# Designing an antibody Fv against an archaeal winged helix-turn-helix protein

The target is a winged helix-turn-helix protein from Archaea, possibly a single domain of it.

Target sequence: MHDYSDEELKAHMLYKLARKNRWGGKHTELINVRSALPKEQRHHAERLAKELADAGFLTWLKKTGQIHVSLQSGRRQEIVGFVEKYLGKQYW

Starting Fv, numbered sequentially along each chain: VH: QVQLQQSGSEMARPGASVKLPCKASGDTFYKAPFHWVKQRHGHGPEWIGNIIVFNENANYAEKFKNKVTLTVDRSSRTVYMHLSRLTSEDSAVYYCTRVFFHVGKDYWGQGTSLTVSS VL: DILMTQTPLSLPVSLGDQASISCRSSQNVLNYIGRERLEWYLQRPGQSPKLLIYKASKRDSGVPDRFSGSGSGTDFTLKISRVEAEDLGIYYCFQGARIPFTFGGGTKLEIK

Predicted structure:
Amino acid sequence: MHDYSDEELKAHMLYKLARKNRWGGKHTELINVRSALPKEQRHHAERLAKELADAGFLTWLKKTGQIHVSLQSGRRQEIVGFVEKYLGKQYW
Amino acid sequence: QVQLQQSGSEMARPGASVKLPCKASGDTFYKAPFHWVKQRHGHGPEWIGNIIVFNENANYAEKFKNKVTLTVDRSSRTVYMHLSRLTSEDSAVYYCTRVFFHVGKDYWGQGTSLTVSS
Amino acid sequence: DILMTQTPLSLPVSLGDQASISCRSSQNVLNYIGRERLEWYLQRPGQSPKLLIYKASKRDSGVPDRFSGSGSGTDFTLKISRVEAEDLGIYYCFQGARIPFTFGGGTKLEIK
């Protein structure tokens, strides 16, 4: 079975948030980002999101018992660069 | 050099289904979505949809949602477009393509000519 | 859906003429990272479409400099400064900004 690296998984999570225009205050529930991952690796979503938040790529909010995330608007070029590095430029 | 291999011609009867392959050569299979485009003779191209190999998520134009299903076979590095309930309006050339809209380099298969006739 | 409207539908020219083709979109064609995803394709008889211009104004590798794209927002233009025989065919504009991606209706460049 093909297991993708943490970096590839993170890149797809960032890509989905960008495609859904989730920057700054435009938060979404983490469950909506989880589906960007292959079915067998979706259980990593919370850990990876936390790592991305610690790296300064995501905002992190816990509201009503649910985690909400968005892309850090001030880090747009770094986020695009990360996605391009691990997914390729053809995604943009 | 980057090759997207499609079948040249397919024939089908009305009401049947057909499965059109698009096979990627090289190691780029996982790197970009596959897109499909329909072009009837004498008409302009229409975007059908795409599929992301990584998570097998597909997107479809509304008019094709009940006609087309896109699937991935990772072992053969092939994407399939399944067309169902065929009519004469499905007779067309079907192109698979990758990355045709953002870096000044696009890859198009040569197209599959599908003919639906009784 | 973003509607792409091309004018004219047919553009008869003599070789050496300047040609100009218009594409109007029903909405802007900016994607989620702010890139303008407007492309121009040429389809010669019996061939698949070939990319000429991407990002509204950038020529694809190997495309002669007699082709130029301009415009922004919802109004875009493709110009050919001196038409040659190899330029004949059908030109399509295309937006790849928002799903579903859409092509214009086409402009046939043909000899008078």
């Amino acid at each position: 079975m093909h297991d993708y690296s943490d970096e590839e998984l993170k890149a797809h999570m960032l890509y989905k948030l960008a495609r859904k225009n989730r920057w700054g205050g435009k938060h979404t529930e983490l469950i909506n980002v989880r589906s960007a991952l292959p079915k067998e690796q979706r259980h990593h979503a919370e850990r990876l999101a936390k790592e991305l938040a610690d790296a300064g790529f995501l905002t992190w909010l816990k509201k009503t018992g649910q985690i909400h995330v968005s892309l850090q608007s001030g880090r747009r070029q770094e986020i695009v660069g990360f996605v391009e590095k691990y997914l390729g430029k053809q995604y943009w | 050099q980057v090759q997207l291999q499609q079948s040249g011609s397919e024939m089908a009867r009305p009401g049947a289904s057909v499965k059109l392959p698009c096979k990627a050569s090289g190691d780029t299979f996982y790197k970009a979505p596959f897109h499909w485009v329909k072009q009837r003779h004498g008409h302009g191209p229409e975007w059908i949809g795409n599929i992301i190999v990584f998570n097998e998520n597909a997107n479809y134009a509304e008019k094709f949602k009940n006609k087309v299903t896109l699937t991935v076979d990772r072992s053969s590095r092939t994407v399939y477009m399944h067309l169902s309930r065929l009519t004469s309006e499905d007779s067309a050339v079907y192109y698979c393509t990758r990355v045709f809209f953002h870096v000044g380099k696009d890859y198009w298969g040569q197209g599959t000519s599908l003919t639906v006739s009784s | 859906d973003i509607l792409m409207t091309q004018t004219p539908l047919s553009l008869p020219v003599s070789l050496g003429d300047q040609a100009s083709i218009s594409c109007r979109s029903s909405q802007n064609v900016l994607n989620y990272i702010g890139r303008e995803r407007l492309e121009w394709y040429l389809q010669r008889p019996g061939q698949s479409p070939k990319l000429l211009i991407y990002k509204a104004s950038k020529r694809d590798s190997g495309v002669p400099d007699r082709f130029s794209g301009s415009g922004s927002g919802t109004d875009f233009t493709l110009k050919i400064s001196r038409v040659e025989a190899e330029d004949l065919g059908i030109y399509y504009c295309f937006q790849g900004a928002r799903i579903p991606f859409t092509f214009g209706g086409g402009t046939k460049l043909e000899i008078k």

All structures and binding effects described here are computed by a model rather than measured.

## CDR-H3 and the CDR1 loops

What does heavy H102N/light R37M do to the starting design?

Predicted binding is improved, and this variant becomes the working design. Heavy His102 lies against target Lys89 and Gln90 and hydrogen-bonds to their backbone, while light Arg37 bonds to the backbone of target Trp92. Neither replacement holds a lasting contact, so the contacts do not explain the gain.

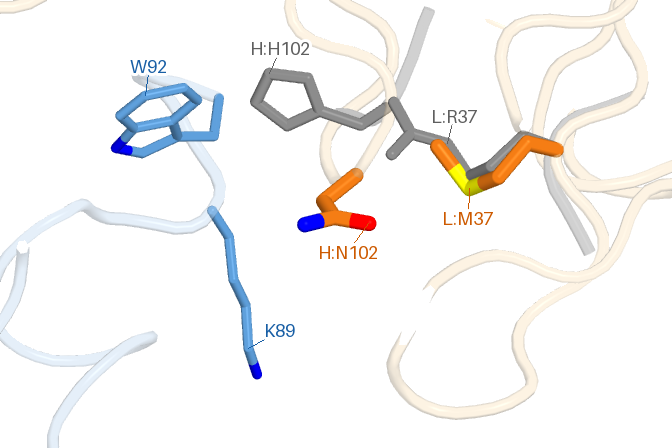
Heavy H102N/light R37M near target Lys89 and Trp92, with old side chains gray, new ones orange and target residues blue. The close-ups each come from a single predicted structure, whose polar contacts are dashed; only those that persist from model to model count as bonds in the text.

How does heavy Y30K/light Y32R fare?

It underperforms in silico and is dropped. Heavy Lys30 keeps the tyrosine's packing against target His2 and Tyr4 and adds a salt bridge to target Glu8. Light Arg32, however, gives up packing against target Tyr15, Ala18 and Arg19 and brings its positive charge close to that arginine. Repulsion and lost packing may outweigh the new bridge.

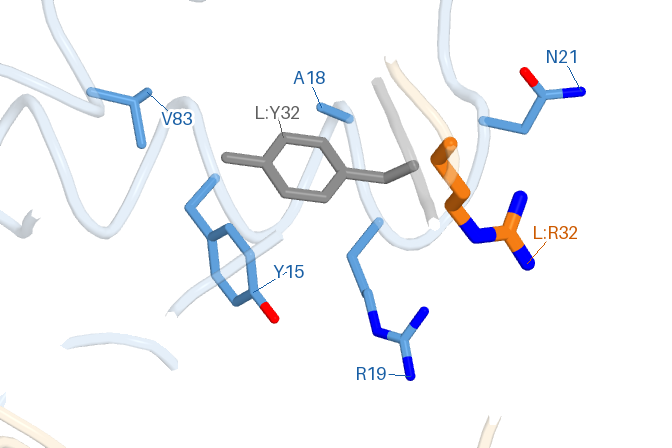
Light Y32R beside target Tyr15, Ala18 and Arg19.

What happens when heavy F100K/V103D puts charges into CDR-H3?

The modelled interface improves, and both edits are kept. Heavy Lys100 only grazes target Gln90, where the phenylalanine rested, but heavy Val99 takes up that packing. Heavy position 103 has no stable target contact before or after. Charged side chains may suit these sites because they can face water.

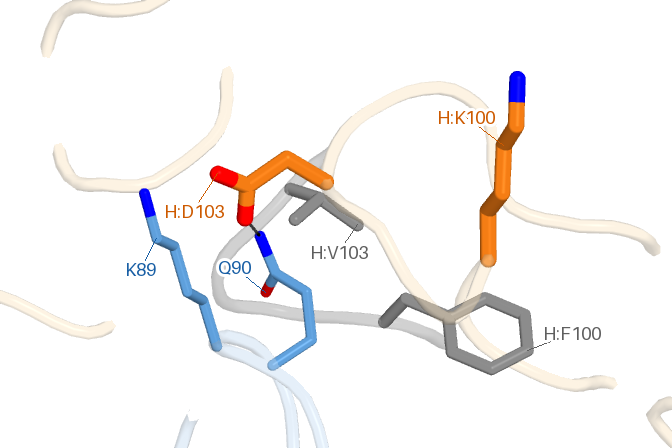
Heavy F100K/V103D with target Lys89 and Gln90.

What follows from heavy G104P/light R35K?

This variant outperforms the working design in silico and replaces it. Heavy Pro104 meets target Gln90, which the glycine did not engage, and light Ile99 gains packing against target Trp92. Light Lys35 loses the arginine's salt bridge to target Glu84. The added packing, perhaps with a loop stiffened by proline, seems to more than compensate.

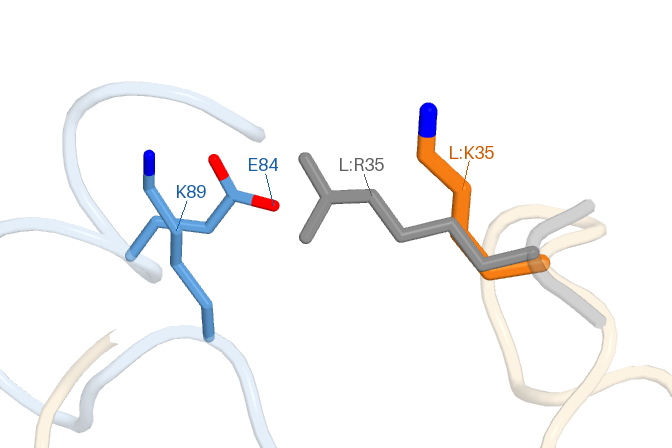
Light R35K with target Glu84 and Lys89.

## CDR-H2 and the surrounding loops

How does the interface respond to heavy N55S/light A97L?

Predicted binding is greatly reduced, so the working design stands. Heavy Asn55 nestles against target Ala36 and hydrogen-bonds to its backbone, while light Ala97 just brushes target Arg19 and Trp92. The variant cannot be placed reliably on the target, leaving its contacts unknown.

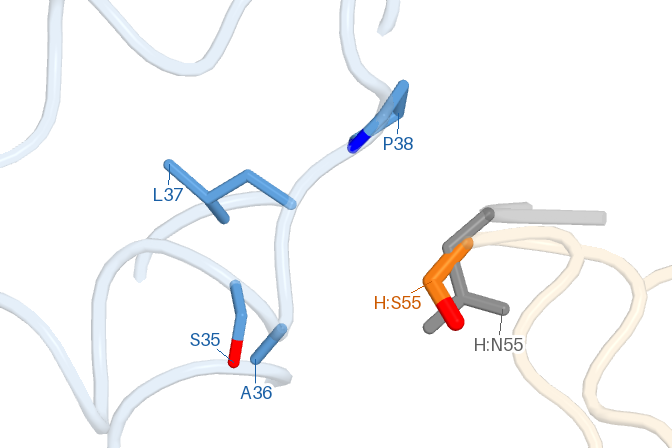
Heavy N55S beside target Ser35, Ala36, Leu37 and Pro38.

Does heavy V53L/light G96D help or hurt?

It is predicted to bind far worse and is set aside. Heavy Leu53, like the valine, only skims target Tyr4. Light Asp96 loses the glycine's faint contact with target Trp92, and light Ile99 comes off that ring too. A charged side chain may disturb how CDR-L3 fits around the tryptophan.

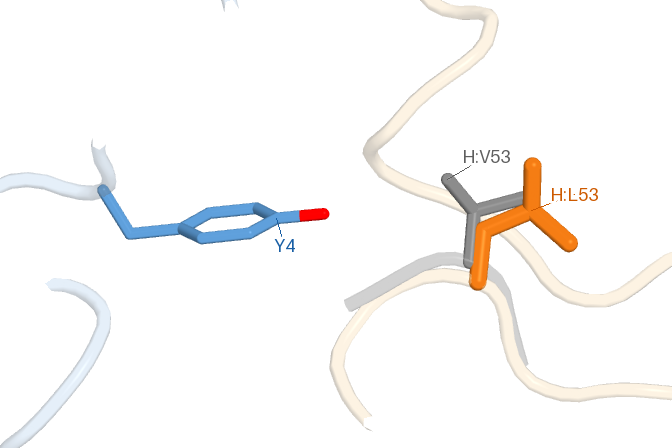
Heavy V53L next to target Tyr4.

What is the effect of heavy Y30S/N57E?

The modelled interface deteriorates sharply, and neither edit is kept. Heavy Ser30 still touches and hydrogen-bonds to target Tyr4 but no longer reaches target His2. Heavy Glu57 trades a glancing contact with target Ser35 for a salt bridge to target Arg19. Light Ile99 and Phe101 both leave target Trp92, and new contacts there from light Asn31 and Ile33 apparently fail to compensate.

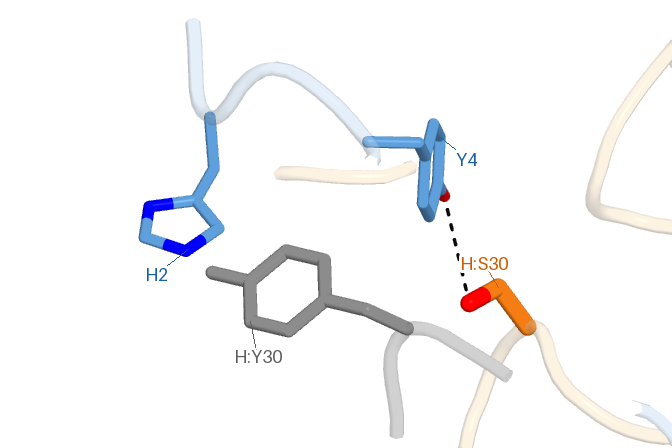
Heavy Y30S with target His2 and Tyr4.

## CDR-L1, CDR-L3 and CDR-H2

What comes of exchanging aromatic residues in light Y32F/F101Y?

The variant underperforms heavily in silico and is discarded. The binder shifts: light Phe32 meets target Tyr4, His12 and Leu87, whereas the tyrosine lay among target Tyr15, Ala18, Arg19, Tyr91 and Trp92. Light position 101 moves from target Trp92 to Gly88 and Lys89. Lost packing around the tryptophan is a plausible cost.

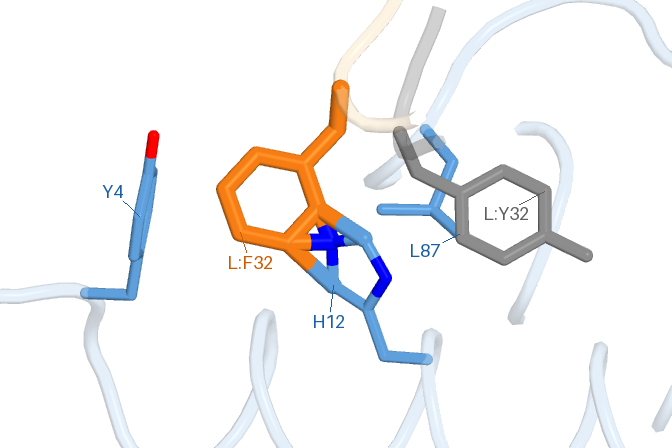
Light Y32F with target Tyr4, His12 and Leu87.

How does heavy N55S/N57E compare with the working design?

It is predicted to bind much worse and is not adopted. Heavy Ser55 still touches target Ala36 but lacks the asparagine's hydrogen bond, perhaps because serine is too short. Heavy Glu57 forms salt bridges with target Lys16 and Arg19, yet the binder shifts, and heavy Tyr30 and Arg74 lose their hydrogen bonds to target Tyr4.

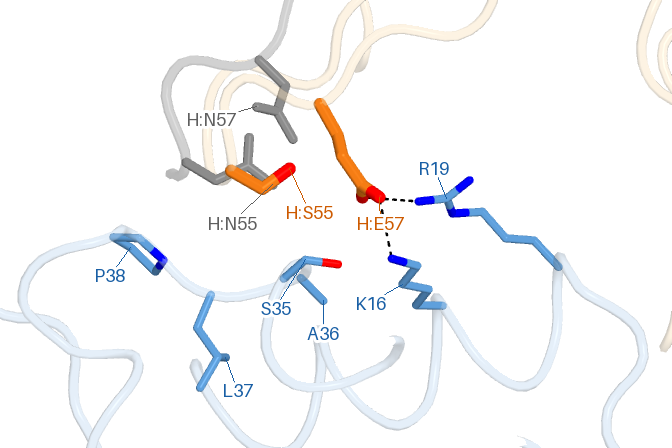
Heavy N55S/N57E with target Lys16, Arg19, Ser35 and Ala36.

And what about heavy N55S/light I99Y?

Predicted binding falls steeply, leaving the working design in place. Heavy Ser55 hardly reaches target Ser35 and Ala36, and light Tyr99 loses the isoleucine's hold on target Trp92. In the altered pose, heavy Tyr30 leaves target His2 and light Tyr32 leaves target Tyr15, suggesting that the disturbance spreads across both chains.

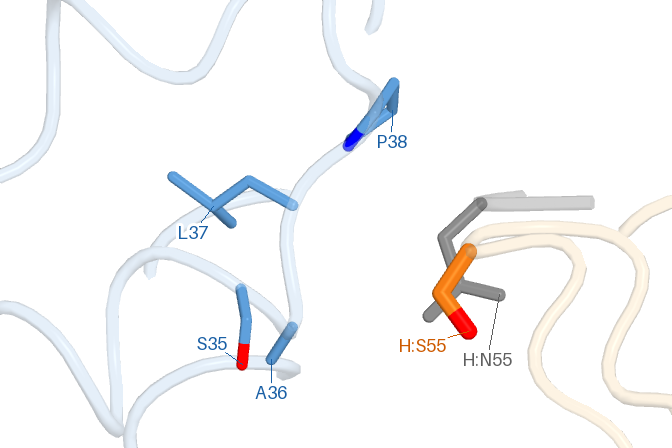
Heavy N55S alongside target Ser35 through Pro38.

Where does light Y32F/I99Y lead?

The modelled interface deteriorates greatly, and the pair is dropped. Light Phe32 retains packing only with target Ala18 and Trp92. Light Tyr99 rests against target Arg19 instead of Trp92, which also loses light Phe101. The bulkier tyrosine may not fit where isoleucine does.

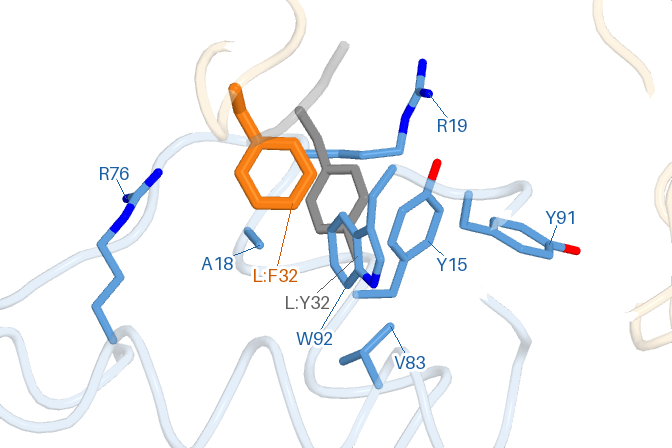
Light Y32F among target Tyr15, Ala18, Arg19, Arg76 and Trp92.

What results from heavy A32S/light Y32F?

It underperforms by a wide margin in silico and is not kept. Heavy Ser32 adds only a faint contact with target Gln90. Light Phe32 preserves most of the tyrosine's packing but loses target Tyr91, and its backbone bonds to target Arg76 instead of Trp92. Light Ile99 and Phe101 also leave that tryptophan. The tyrosine's hydroxyl may help position the loop indirectly.

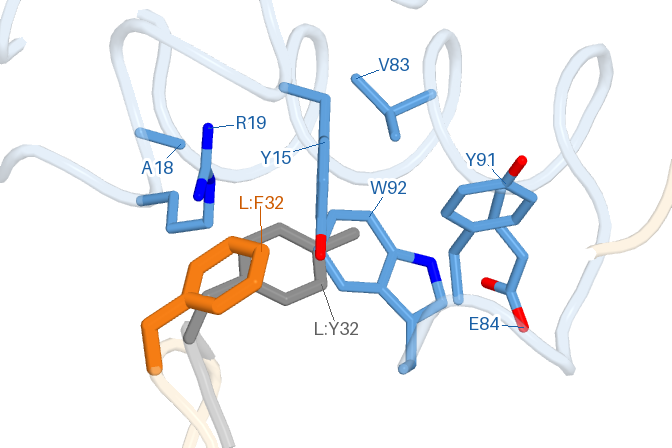
Light Y32F with target Tyr15, Ala18, Arg19, Tyr91 and Trp92.

How does light Y32F/G96D perform?

Predicted binding is much reduced, and the working design stays. The edits replace light Tyr32, which packs and bonds with target Trp92, and light Gly96 at the edge of the same residue. No trustworthy pose emerges, so contacts cannot explain the loss.

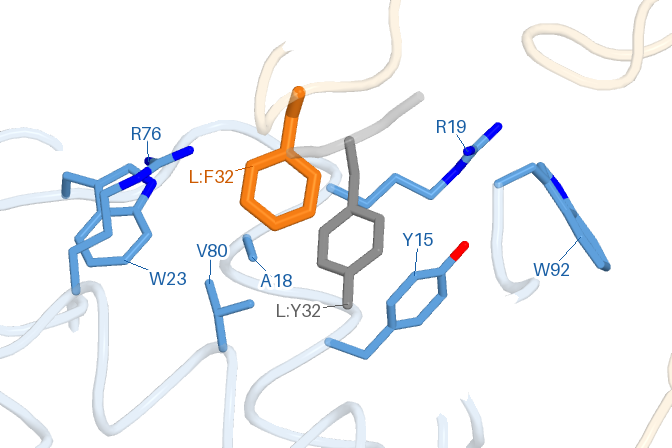
Light Y32F, overlaid on the working design's pose, near target Tyr15, Ala18, Arg19 and Trp92.

## CDR-H3 with the other heavy loops

What does heavy Y30S/F101K change?

The variant is predicted to bind far worse and is set aside. Heavy Phe101 lies along target Tyr86, Leu87 and Gly88 and pairs backbone to backbone with target Lys89. Lysine bonds to the backbone of target Lys85 instead and loses target Tyr86, while heavy Ser30 merely grazes target Tyr4. Losing either broad aromatic surface could be responsible.

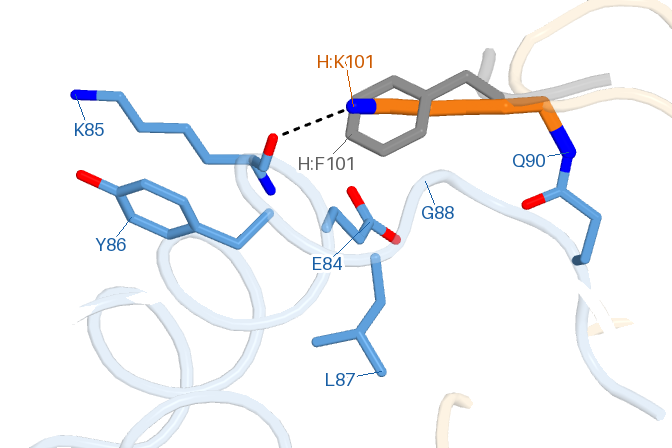
Heavy F101K beside target Lys85, Tyr86, Leu87 and Gly88.

How does heavy N55M/F101Y turn out?

It underperforms severely in silico and is discarded. Heavy Met55 lacks the amide that bonds to target Ala36, and heavy Tyr101 adds a hydroxyl to the ring that lay along target Tyr86 through Gly88. Either might matter, but the pose is too uncertain to tell.

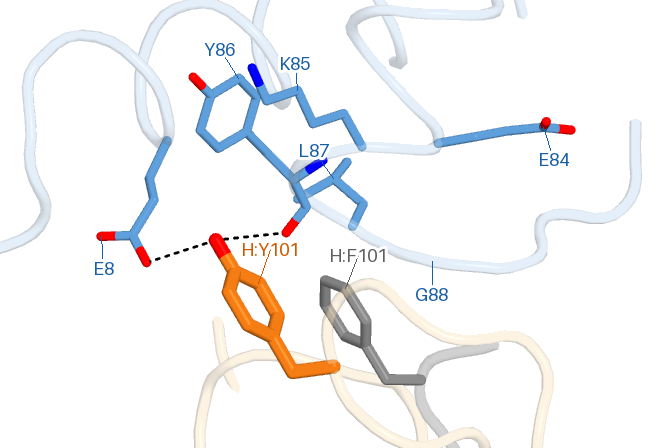
Heavy F101Y with target Tyr86, Leu87 and Gly88.

## The whole interface

The best design carries heavy F100K/H102N/V103D/G104P and light R35K/R37M. It is predicted to bind far better than the start, with a confidently modelled interface.

Final sequence: VH: QVQLQQSGSEMARPGASVKLPCKASGDTFYKAPFHWVKQRHGHGPEWIGNIIVFNENANYAEKFKNKVTLTVDRSSRTVYMHLSRLTSEDSAVYYCTRVKFNDPKDYWGQGTSLTVSS VL: DILMTQTPLSLPVSLGDQASISCRSSQNVLNYIGKEMLEWYLQRPGQSPKLLIYKASKRDSGVPDRFSGSGSGTDFTLKISRVEAEDLGIYYCFQGARIPFTFGGGTKLEIK

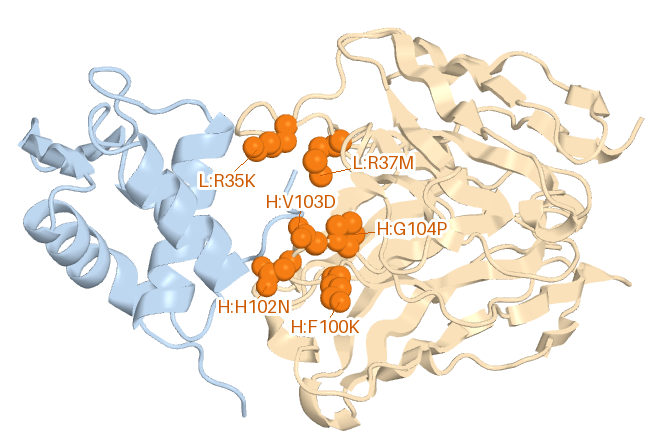
The final complex, with the target pale blue, the binder pale orange and side chains that differ from the start as orange spheres.

Because edits came in pairs, preferences at single positions are inferences. The predictions favor nonpolar packing around the target's C-terminal tail: heavy Val99, heavy Pro104 and light Met37 against target Gln90, and heavy Pro33, heavy Ile52, light Ile99 and light Phe101 against target Trp92.

They also favor tyrosine at light 32, spanning that tail and the helix bearing target Tyr15, tyrosine at heavy 30 against the target's N-terminus, and phenylalanine at heavy 101. Asparagine suits heavy 55, where it reaches the backbone of target Ala36. Heavy Phe54 packs broadly next to it, though it was never varied.

Charges are accommodated at heavy 100 and 103, which make little or no target contact. The predictions disfavor variants with arginine or even phenylalanine at light 32, serine at heavy 30 or 55, aspartate at light 96 or tyrosine at light 99. They also argue against gaining salt bridges, as with heavy Glu57, at the expense of contacts around target Tyr4 and Trp92.